The target is large ribosomal subunit protein uL22 from Candidatus Gottesmanbacteria: MDYTATIKYIRTSPRKLRLVADAVRALPIERALGALLHVPQAAARPLADAISSAVANAKAKQADVSGLTFKTLEIGGGPVMKRYREVSRGQAHGYKKRMSHIRVVLTDEHKSETVTKRVT

The starting binder is a nanobody: QVKLQESGGGLVQPGESLTLSCAVSVRTFRLFDMGWYRQAPGKQREMVASIFRYGLPYYLDSVKGRFTVSRDNTKNTVKLQMNSLKPEDTAIYYCNAVDLGSPGFPDYWGQGTQVTVSS

Predicted starting complex, target first:
Amino acid sequence: MDYTATIKYIRTSPRKLRLVADAVRALPIERALGALLHVPQAAARPLADAISSAVANAKAKQADVSGLTFKTLEIGGGPVMKRYREVSRGQAHGYKKRMSHIRVVLTDEHKSETVTKRVT
Amino acid sequence: QVKLQESGGGLVQPGESLTLSCAVSVRTFRLFDMGWYRQAPGKQREMVASIFRYGLPYYLDSVKGRFTVSRDNTKNTVKLQMNSLKPEDTAIYYCNAVDLGSPGFPDYWGQGTQVTVSS
Repeated sequence: MDYTATIKYIRTSPRKLRLVADAVRALPIERALGALLHVPQAAARPLADAISSAVANAKAKQADVSGLTFKTLEIGGGPVMKRYREVSRGQAHGYKKRMSHIRVVLTDEHKSETVTKRVT
Repeated sequence: QVKLQESGGGLVQPGESLTLSCAVSVRTFRLFDMGWYRQAPGKQREMVASIFRYGLPYYLDSVKGRFTVSRDNTKNTVKLQMNSLKPEDTAIYYCNAVDLGSPGFPDYWGQGTQVTVSS
């Protein structure tokens, strides 16, 4: 069984999100959420909540959360959001902020135990 | 040591609104994922809404657009605004807290508050 969450329009760049996602993708879900508590980068916040949302979807379908692992943890580039900032003297400056999407797919299927000898 | 106290339940007519509140006695409230569950007589407890530690909400499909969950990390409270209530929303509503700062992610439950929507 796969359990999915997609979180769109996150105001953190895809690069920053991918760095944090790469750090936790290989972990079991409970360890990933725990590790993200100690990540100082702000990108950890939306990533943790996105993972929690996929876990909530699994709970709604009566899944055993303790057995969940990542099937997918992907960061997509979203639309560029045009922003204006009012600065001193009443002037506004236009700038662009790249937004992101997070796609989480969790699975309750066991990984093959220690088949690390395959050459790719 | 983690205690949860629900309030705000009651008897209402269909289409009316209620606000449930949950006060949480813990110093590390910001490290908790919070949720509301309900249990009708003879049914299993089901998740209704959650609000994760950084503020992302989740809703059961049958309550989307009618219920709103929120949290206040300065007051250690979680609220569930329930609008357009229906008889099928009748249940005991429980506050749940998941401690993401502790190994095994232990959870804690309140005693529940009754919500009754007359048919």

The site is mostly helical. It offers the target's nonpolar L33, L37, A48 and A56, polar S52 and S53, and charged E30, R45, D49 and K59, with I7 on a strand. Numbering is sequential along each chain, not by an antibody scheme, and substitutions always refer to the binder. All structures and outcomes here are computed predictions, not laboratory measurements.

## Variant 1: D33->N + Y58->F + V98->E

D33 hydrogen-bonds to target S52 but sits near the like-charged target D49. Y58 lies against target A56 and N57, hydrogen-bonding to the latter, and V98 grazes target K59.

The combination is expected to enhance affinity and becomes the working design. N33 keeps its hydrogen bond, F58 loses its own but reaches target A60, E98 forms a salt bridge with target K59, and binder L100 meets target L37. Better charge matching probably helps, though no substitution can be credited alone.

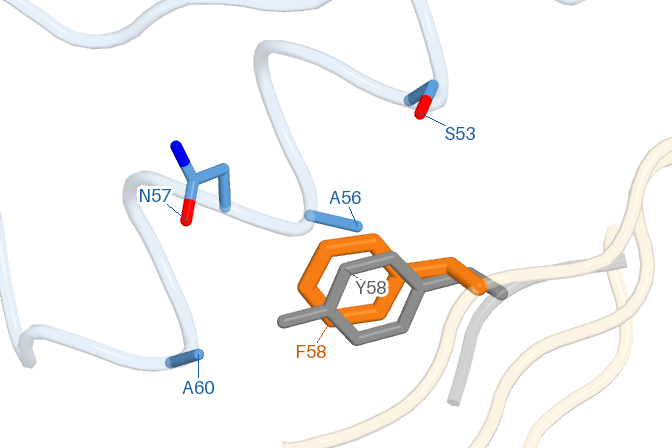
Y58->F near target S53, A56, N57 and A60, with the old side chain gray, the new one orange and the target blue. Throughout, dashed lines are the polar contacts of just the one model drawn; the text counts only contacts that most of the models share.

## Variant 2: G55->L

G55, in CDR2, makes a backbone hydrogen bond to target D49. Leucine is expected to reduce affinity sharply, and no reliable complex emerges. The loop may need glycine's small size or backbone freedom.

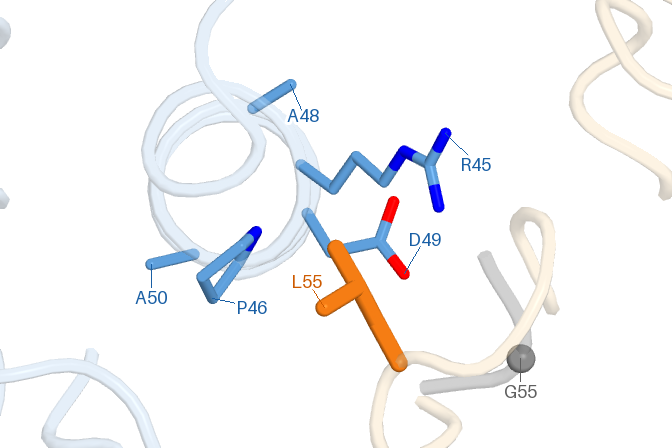
G55->L overlaid on the earlier pose, near target R45 and D49.

## Variant 3: F105->R

F105, in CDR3, rests against target E30, L33 and G34. Expected affinity falls steeply, and the binder cannot be placed with confidence. Arginine could pair with target E30, but its charge may be unwelcome beside target L33.

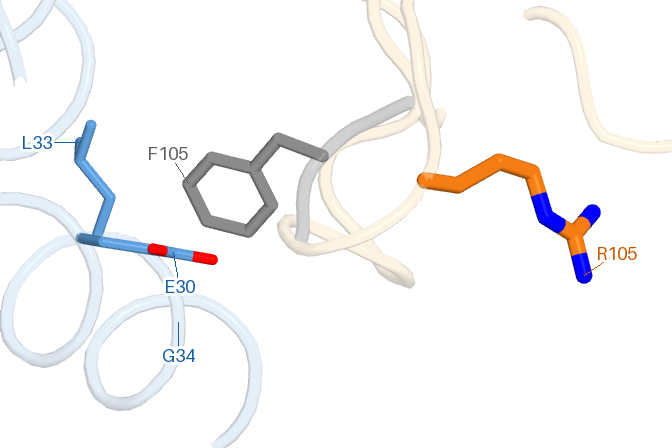
F105->R overlaid on the earlier pose, near target E30, L33 and G34.

## Variant 4: F52->L

F52, in CDR2, covers target D49, S52, S53 and A56. A large reduction in affinity is expected, with no dependable binding mode. Leucine is also hydrophobic, so the ring's flat shape probably matters.

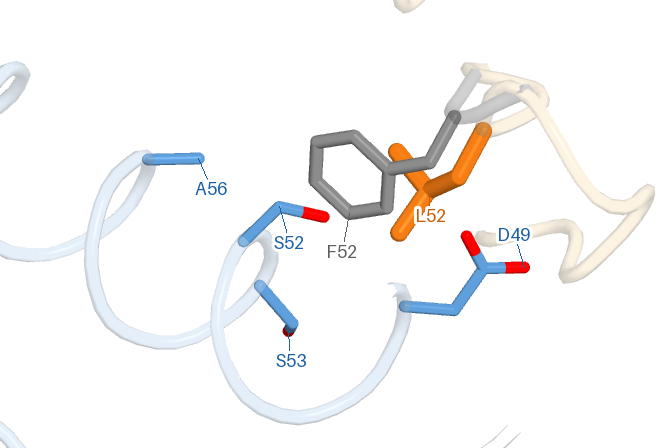
F52->L beside target D49, S52, S53 and A56.

## Variant 5: Y54->F

Y54 lies along target R45, A48 and D49, its backbone hydrogen-bonded to the aspartate. Removing the hydroxyl is expected to reduce affinity. F54 keeps all these contacts, so they do not explain the loss.

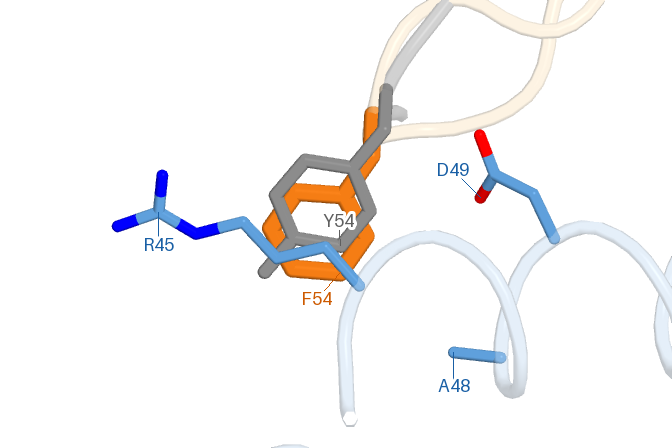
Y54->F beside target R45, A48 and D49.

## Variant 6: F52->Y

This adds a hydroxyl to the ring covering target D49, S52, S53 and A56. It is expected to reduce affinity greatly.

The binder shifts, and Y52 loses target A56. Despite new contacts elsewhere, binder G55 loses its bond to target D49, and framework residue M47 leaves target A56 and K59. There seems to be no room for the hydroxyl.

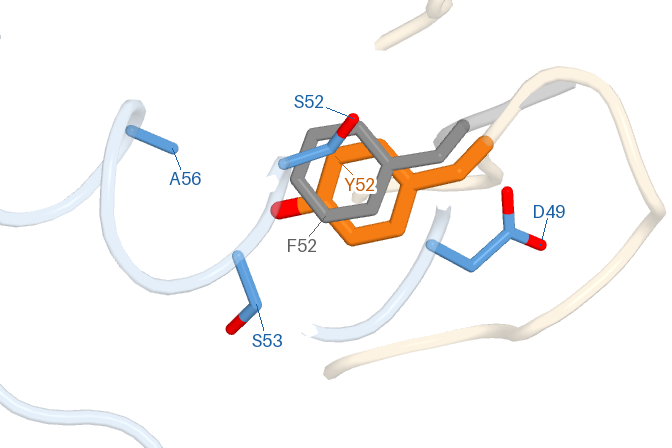
F52->Y beside target D49, S52, S53 and A56.

## Variant 7: G104->F

G104, in CDR3, hydrogen-bonds to target E30 through its backbone. Expected affinity drops with phenylalanine. The bond survives, but the ring finds no new partner and may simply constrain the loop.

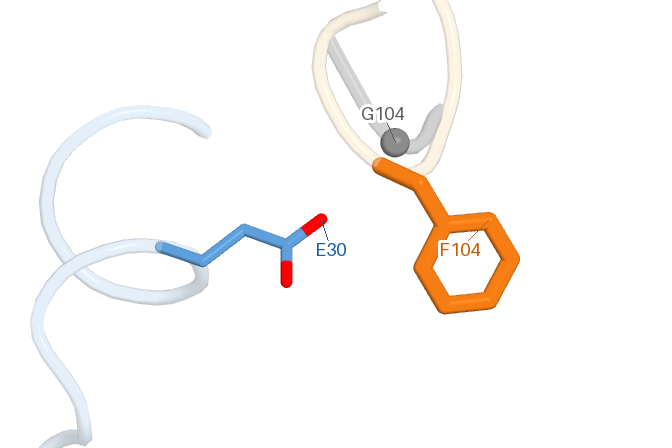
G104->F beside target E30.

## Variant 8: Y54->A + L56->V + F58->S

Y54 contacts target R45, A48 and D49, L56 contacts target I7 and D49, and F58 contacts target A56, N57 and A60. Shrinking them together is expected to reduce affinity severely. No credible complex remains, perhaps because CDR2 loses too much packing surface.

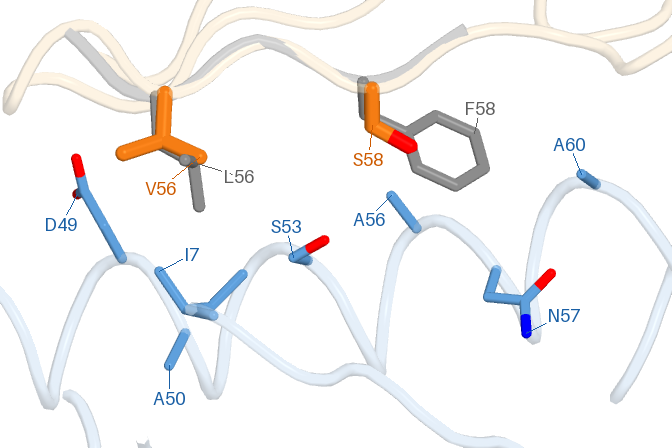
L56->V and F58->S overlaid on the earlier pose, near target I7, D49, A56 and N57.

## Variant 9: L100->V + G101->A + G104->R

L100 sits against target L37, G101 brushes it, and G104 bonds to target E30. Together the substitutions are expected to reduce affinity.

V100 loses steady contact, A101 still brushes target L37, and R104 keeps the backbone bond without adding a salt bridge. Binder F105 gains hydrophobic neighbors while M47 and F58 lose some. The cause cannot be isolated.

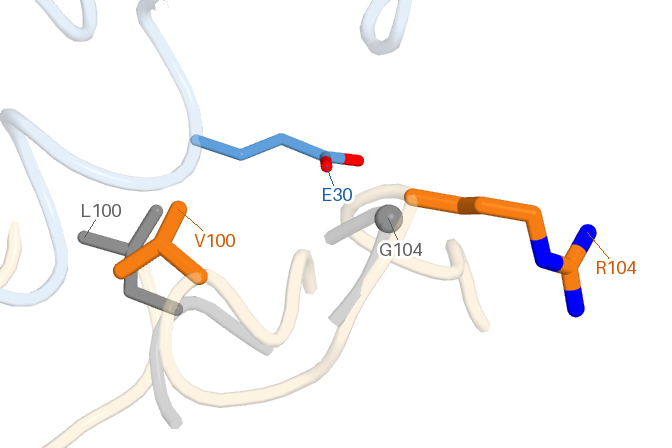
G104->R and L100->V near target E30, with the old binder overlaid on the new pose.

## Variant 10: Y54->A

Here the ring against target R45, A48 and D49 is removed alone. Expected affinity plunges, and the binder's placement becomes uncertain. The lost packing is the likely cause, and could by itself account for variant 8.

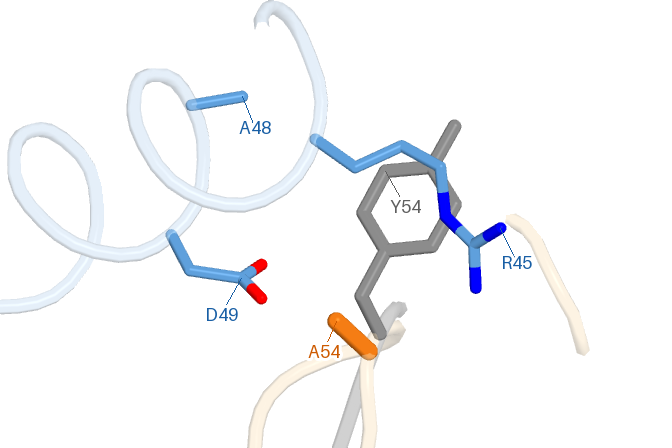
Y54->A beside target R45, A48 and D49.

## Variant 11: L56->F + L100->F + G101->N

L56 touches target I7 and D49, while L100 and, lightly, G101 touch target L37. Enlarging them is expected to reduce affinity greatly. No trustworthy structure results, and crowding is plausible in either loop.

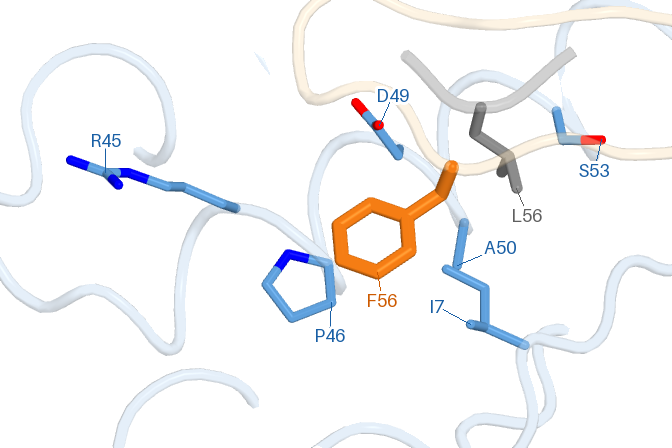
L56->F near target I7, D49, A50 and S53.

## Variant 12: Y54->N

A small polar amide replaces the ring lying along target R45, A48 and D49. A steep loss of affinity is expected, again without a reliable complex. Polarity apparently cannot replace the ring's surface.

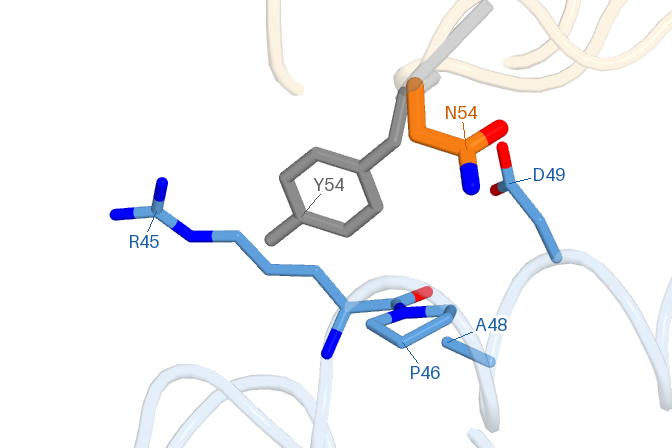
Y54->N overlaid on the earlier pose, near target R45, A48 and D49.

## Variant 13: L56->P

L56 contacts target I7 and D49, with a backbone hydrogen bond to the latter. Proline is expected to reduce affinity drastically, leaving the binding mode unresolved. It has no backbone NH to donate and may also distort the loop.

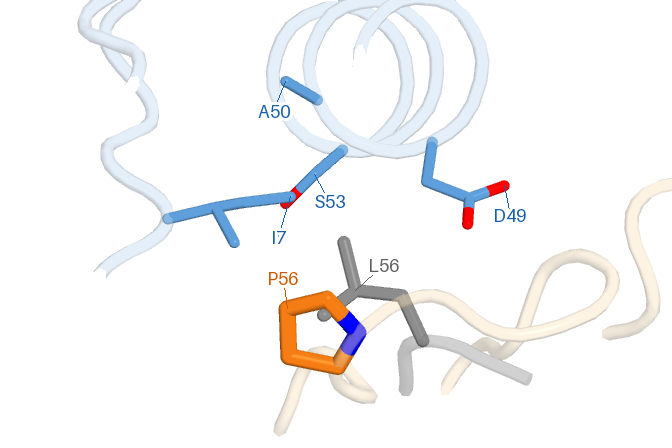
L56->P near target I7, D49, A50 and S53.

## Variant 14: R53->I

R53, in CDR2, leans on target L37. Isoleucine is expected to enhance affinity, and this becomes the working design.

I53 only skims target L37 and D49, and binder L100 loses its contact with that leucine. Added packing is therefore no explanation, but removing a charge from a nonpolar patch may be.

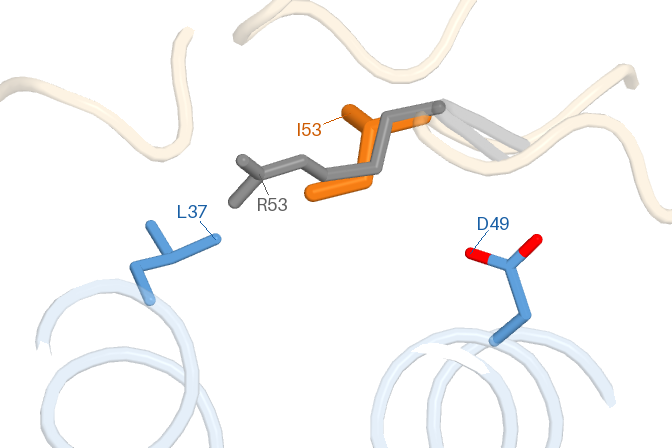
R53->I beside target L37 and D49.

## Variant 15: Y54->L

An aliphatic side chain replaces the ring on target R45, A48 and D49. Expected affinity is much reduced.

L54 keeps its backbone bond but trades target A48 for P46. Binder I53 gains a backbone bond to target D49 while binder G55 loses its own. Leucine seems to seat the loop differently from a ring.

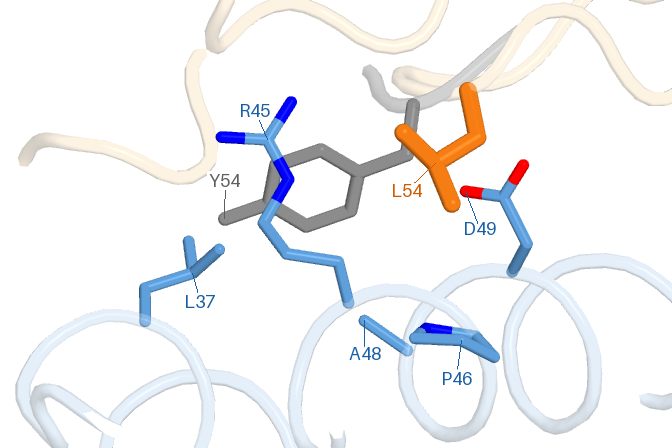
Y54->L near target L37, R45, P46, A48 and D49.

## Variant 16: G55->L

The glycine bonded to target D49 is replaced again, now alongside binder I53. Once more, a large reduction in affinity is expected. This time the backbone bond persists, so the contacts do not explain the loss, and loop strain remains a guess.

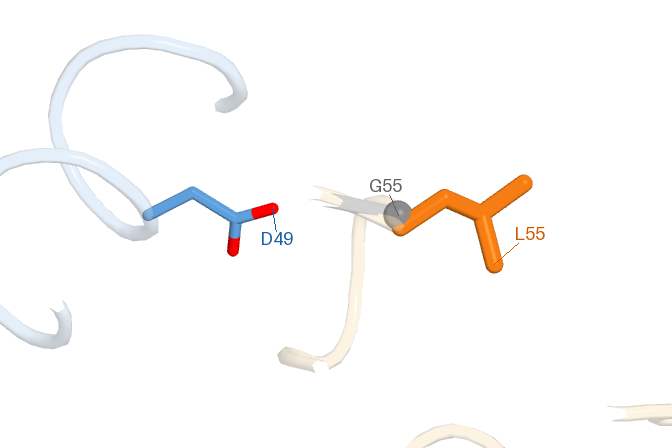
G55->L beside target D49.

## Variant 17: Y54->F

Y54, still against target R45, A48 and D49, loses its hydroxyl in the current working design. This too is expected to reduce affinity.

F54 keeps those contacts and adds target L37. Binder D107 gains a salt bridge with target K59, while binder F58 leaves target A56. The repeated result suggests that the hydroxyl matters, though no specific bond shows why.

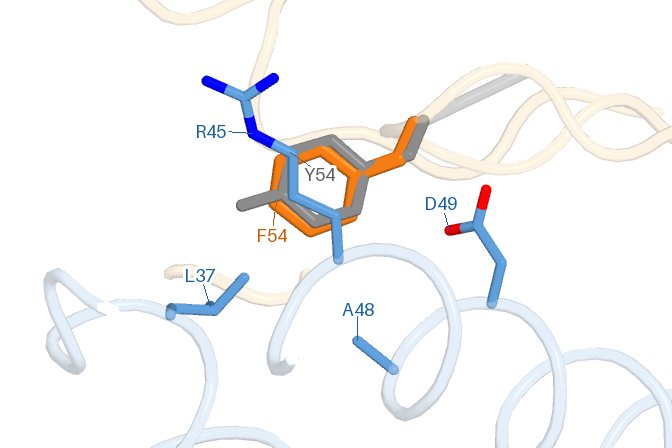
Y54->F near target L37, R45, A48 and D49.

## Variant 18: F105->M

F105 rests on target E30 and L33. Methionine is expected to leave affinity essentially unchanged, and the working design stays.

M105 has no lasting target contact, while binder L100 regains target L37. The ring thus looks dispensable, so the trouble in variant 3 probably came from arginine itself.

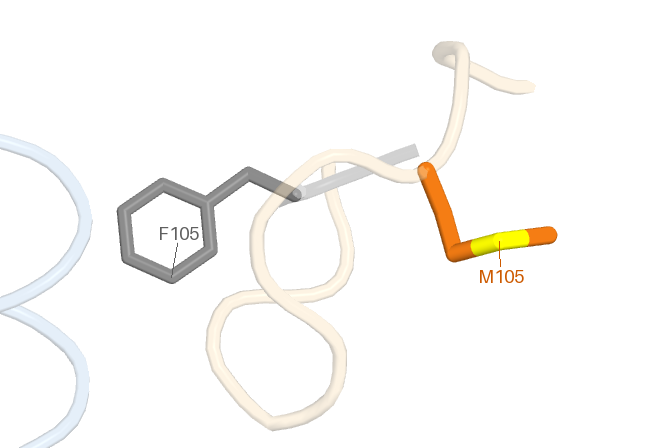
F105->M, with the old binder overlaid on the new pose and no target residue close enough to draw.

## Variant 19: F58->V

F58 lies over target A56, N57 and A60. Valine is expected to enhance affinity and is carried forward.

V58 only grazes target I7 and S53. Binder M47 leaves target A56, but L100 regains target L37, and F105 reaches target V65 and makes a backbone bond to target K59. The smaller side chain may let CDR3 settle more closely.

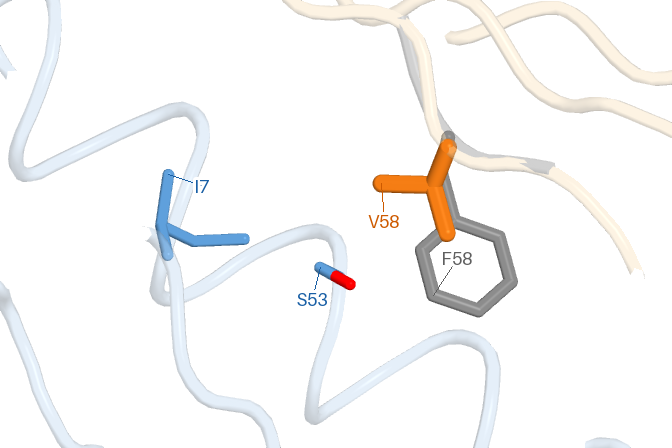
F58->V near target I7 and S53, with the old binder overlaid on the new pose.

## The final design and the target's preferences

Variant 19 is the best overall, carrying D33->N + R53->I + Y58->V + V98->E. Its modelled interface is confident, and its expected affinity is far above that of the starting design.

Its sequence is: QVKLQESGGGLVQPGESLTLSCAVSVRTFRLFNMGWYRQAPGKQREMVASIFIYGLPVYLDSVKGRFTVSRDNTKNTVKLQMNSLKPEDTAIYYCNAEDLGSPGFPDYWGQGTQVTVSS

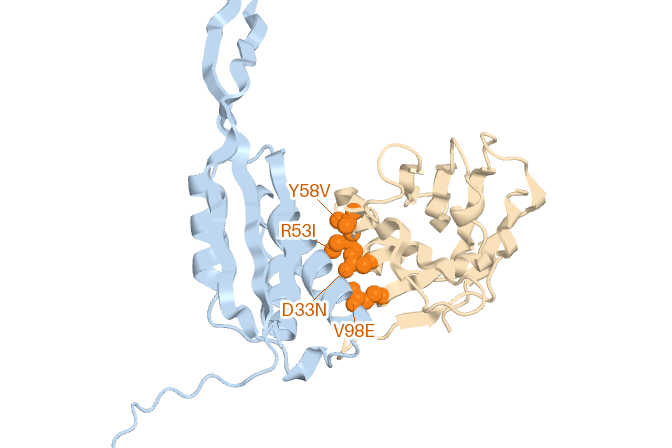
The final complex, with the target pale blue, the binder pale orange and side chains that differ from the start as orange spheres.

The predictions favor an interface centered on target D49, which takes backbone hydrogen bonds from binder I53, Y54, G55 and L56. Around it, they favor phenylalanine at binder position 52, tyrosine at 54 and glycine at 55. Leucine at 56 is worth keeping, although only proline was tested there alone. Modest nonpolar side chains suit positions 53 and 58.

At the edges, the favored design has neutral N33 bonded to target S52, acidic E98 and D107 paired with target K59, L100 against target L37, and G104 bonded to target E30. Binder position 105 accepts phenylalanine or methionine.

The predictions argue against leucine or tyrosine at binder position 52, losing the ring or hydroxyl at 54, bulk at 55 or 104, proline at 56, and arginine at 105.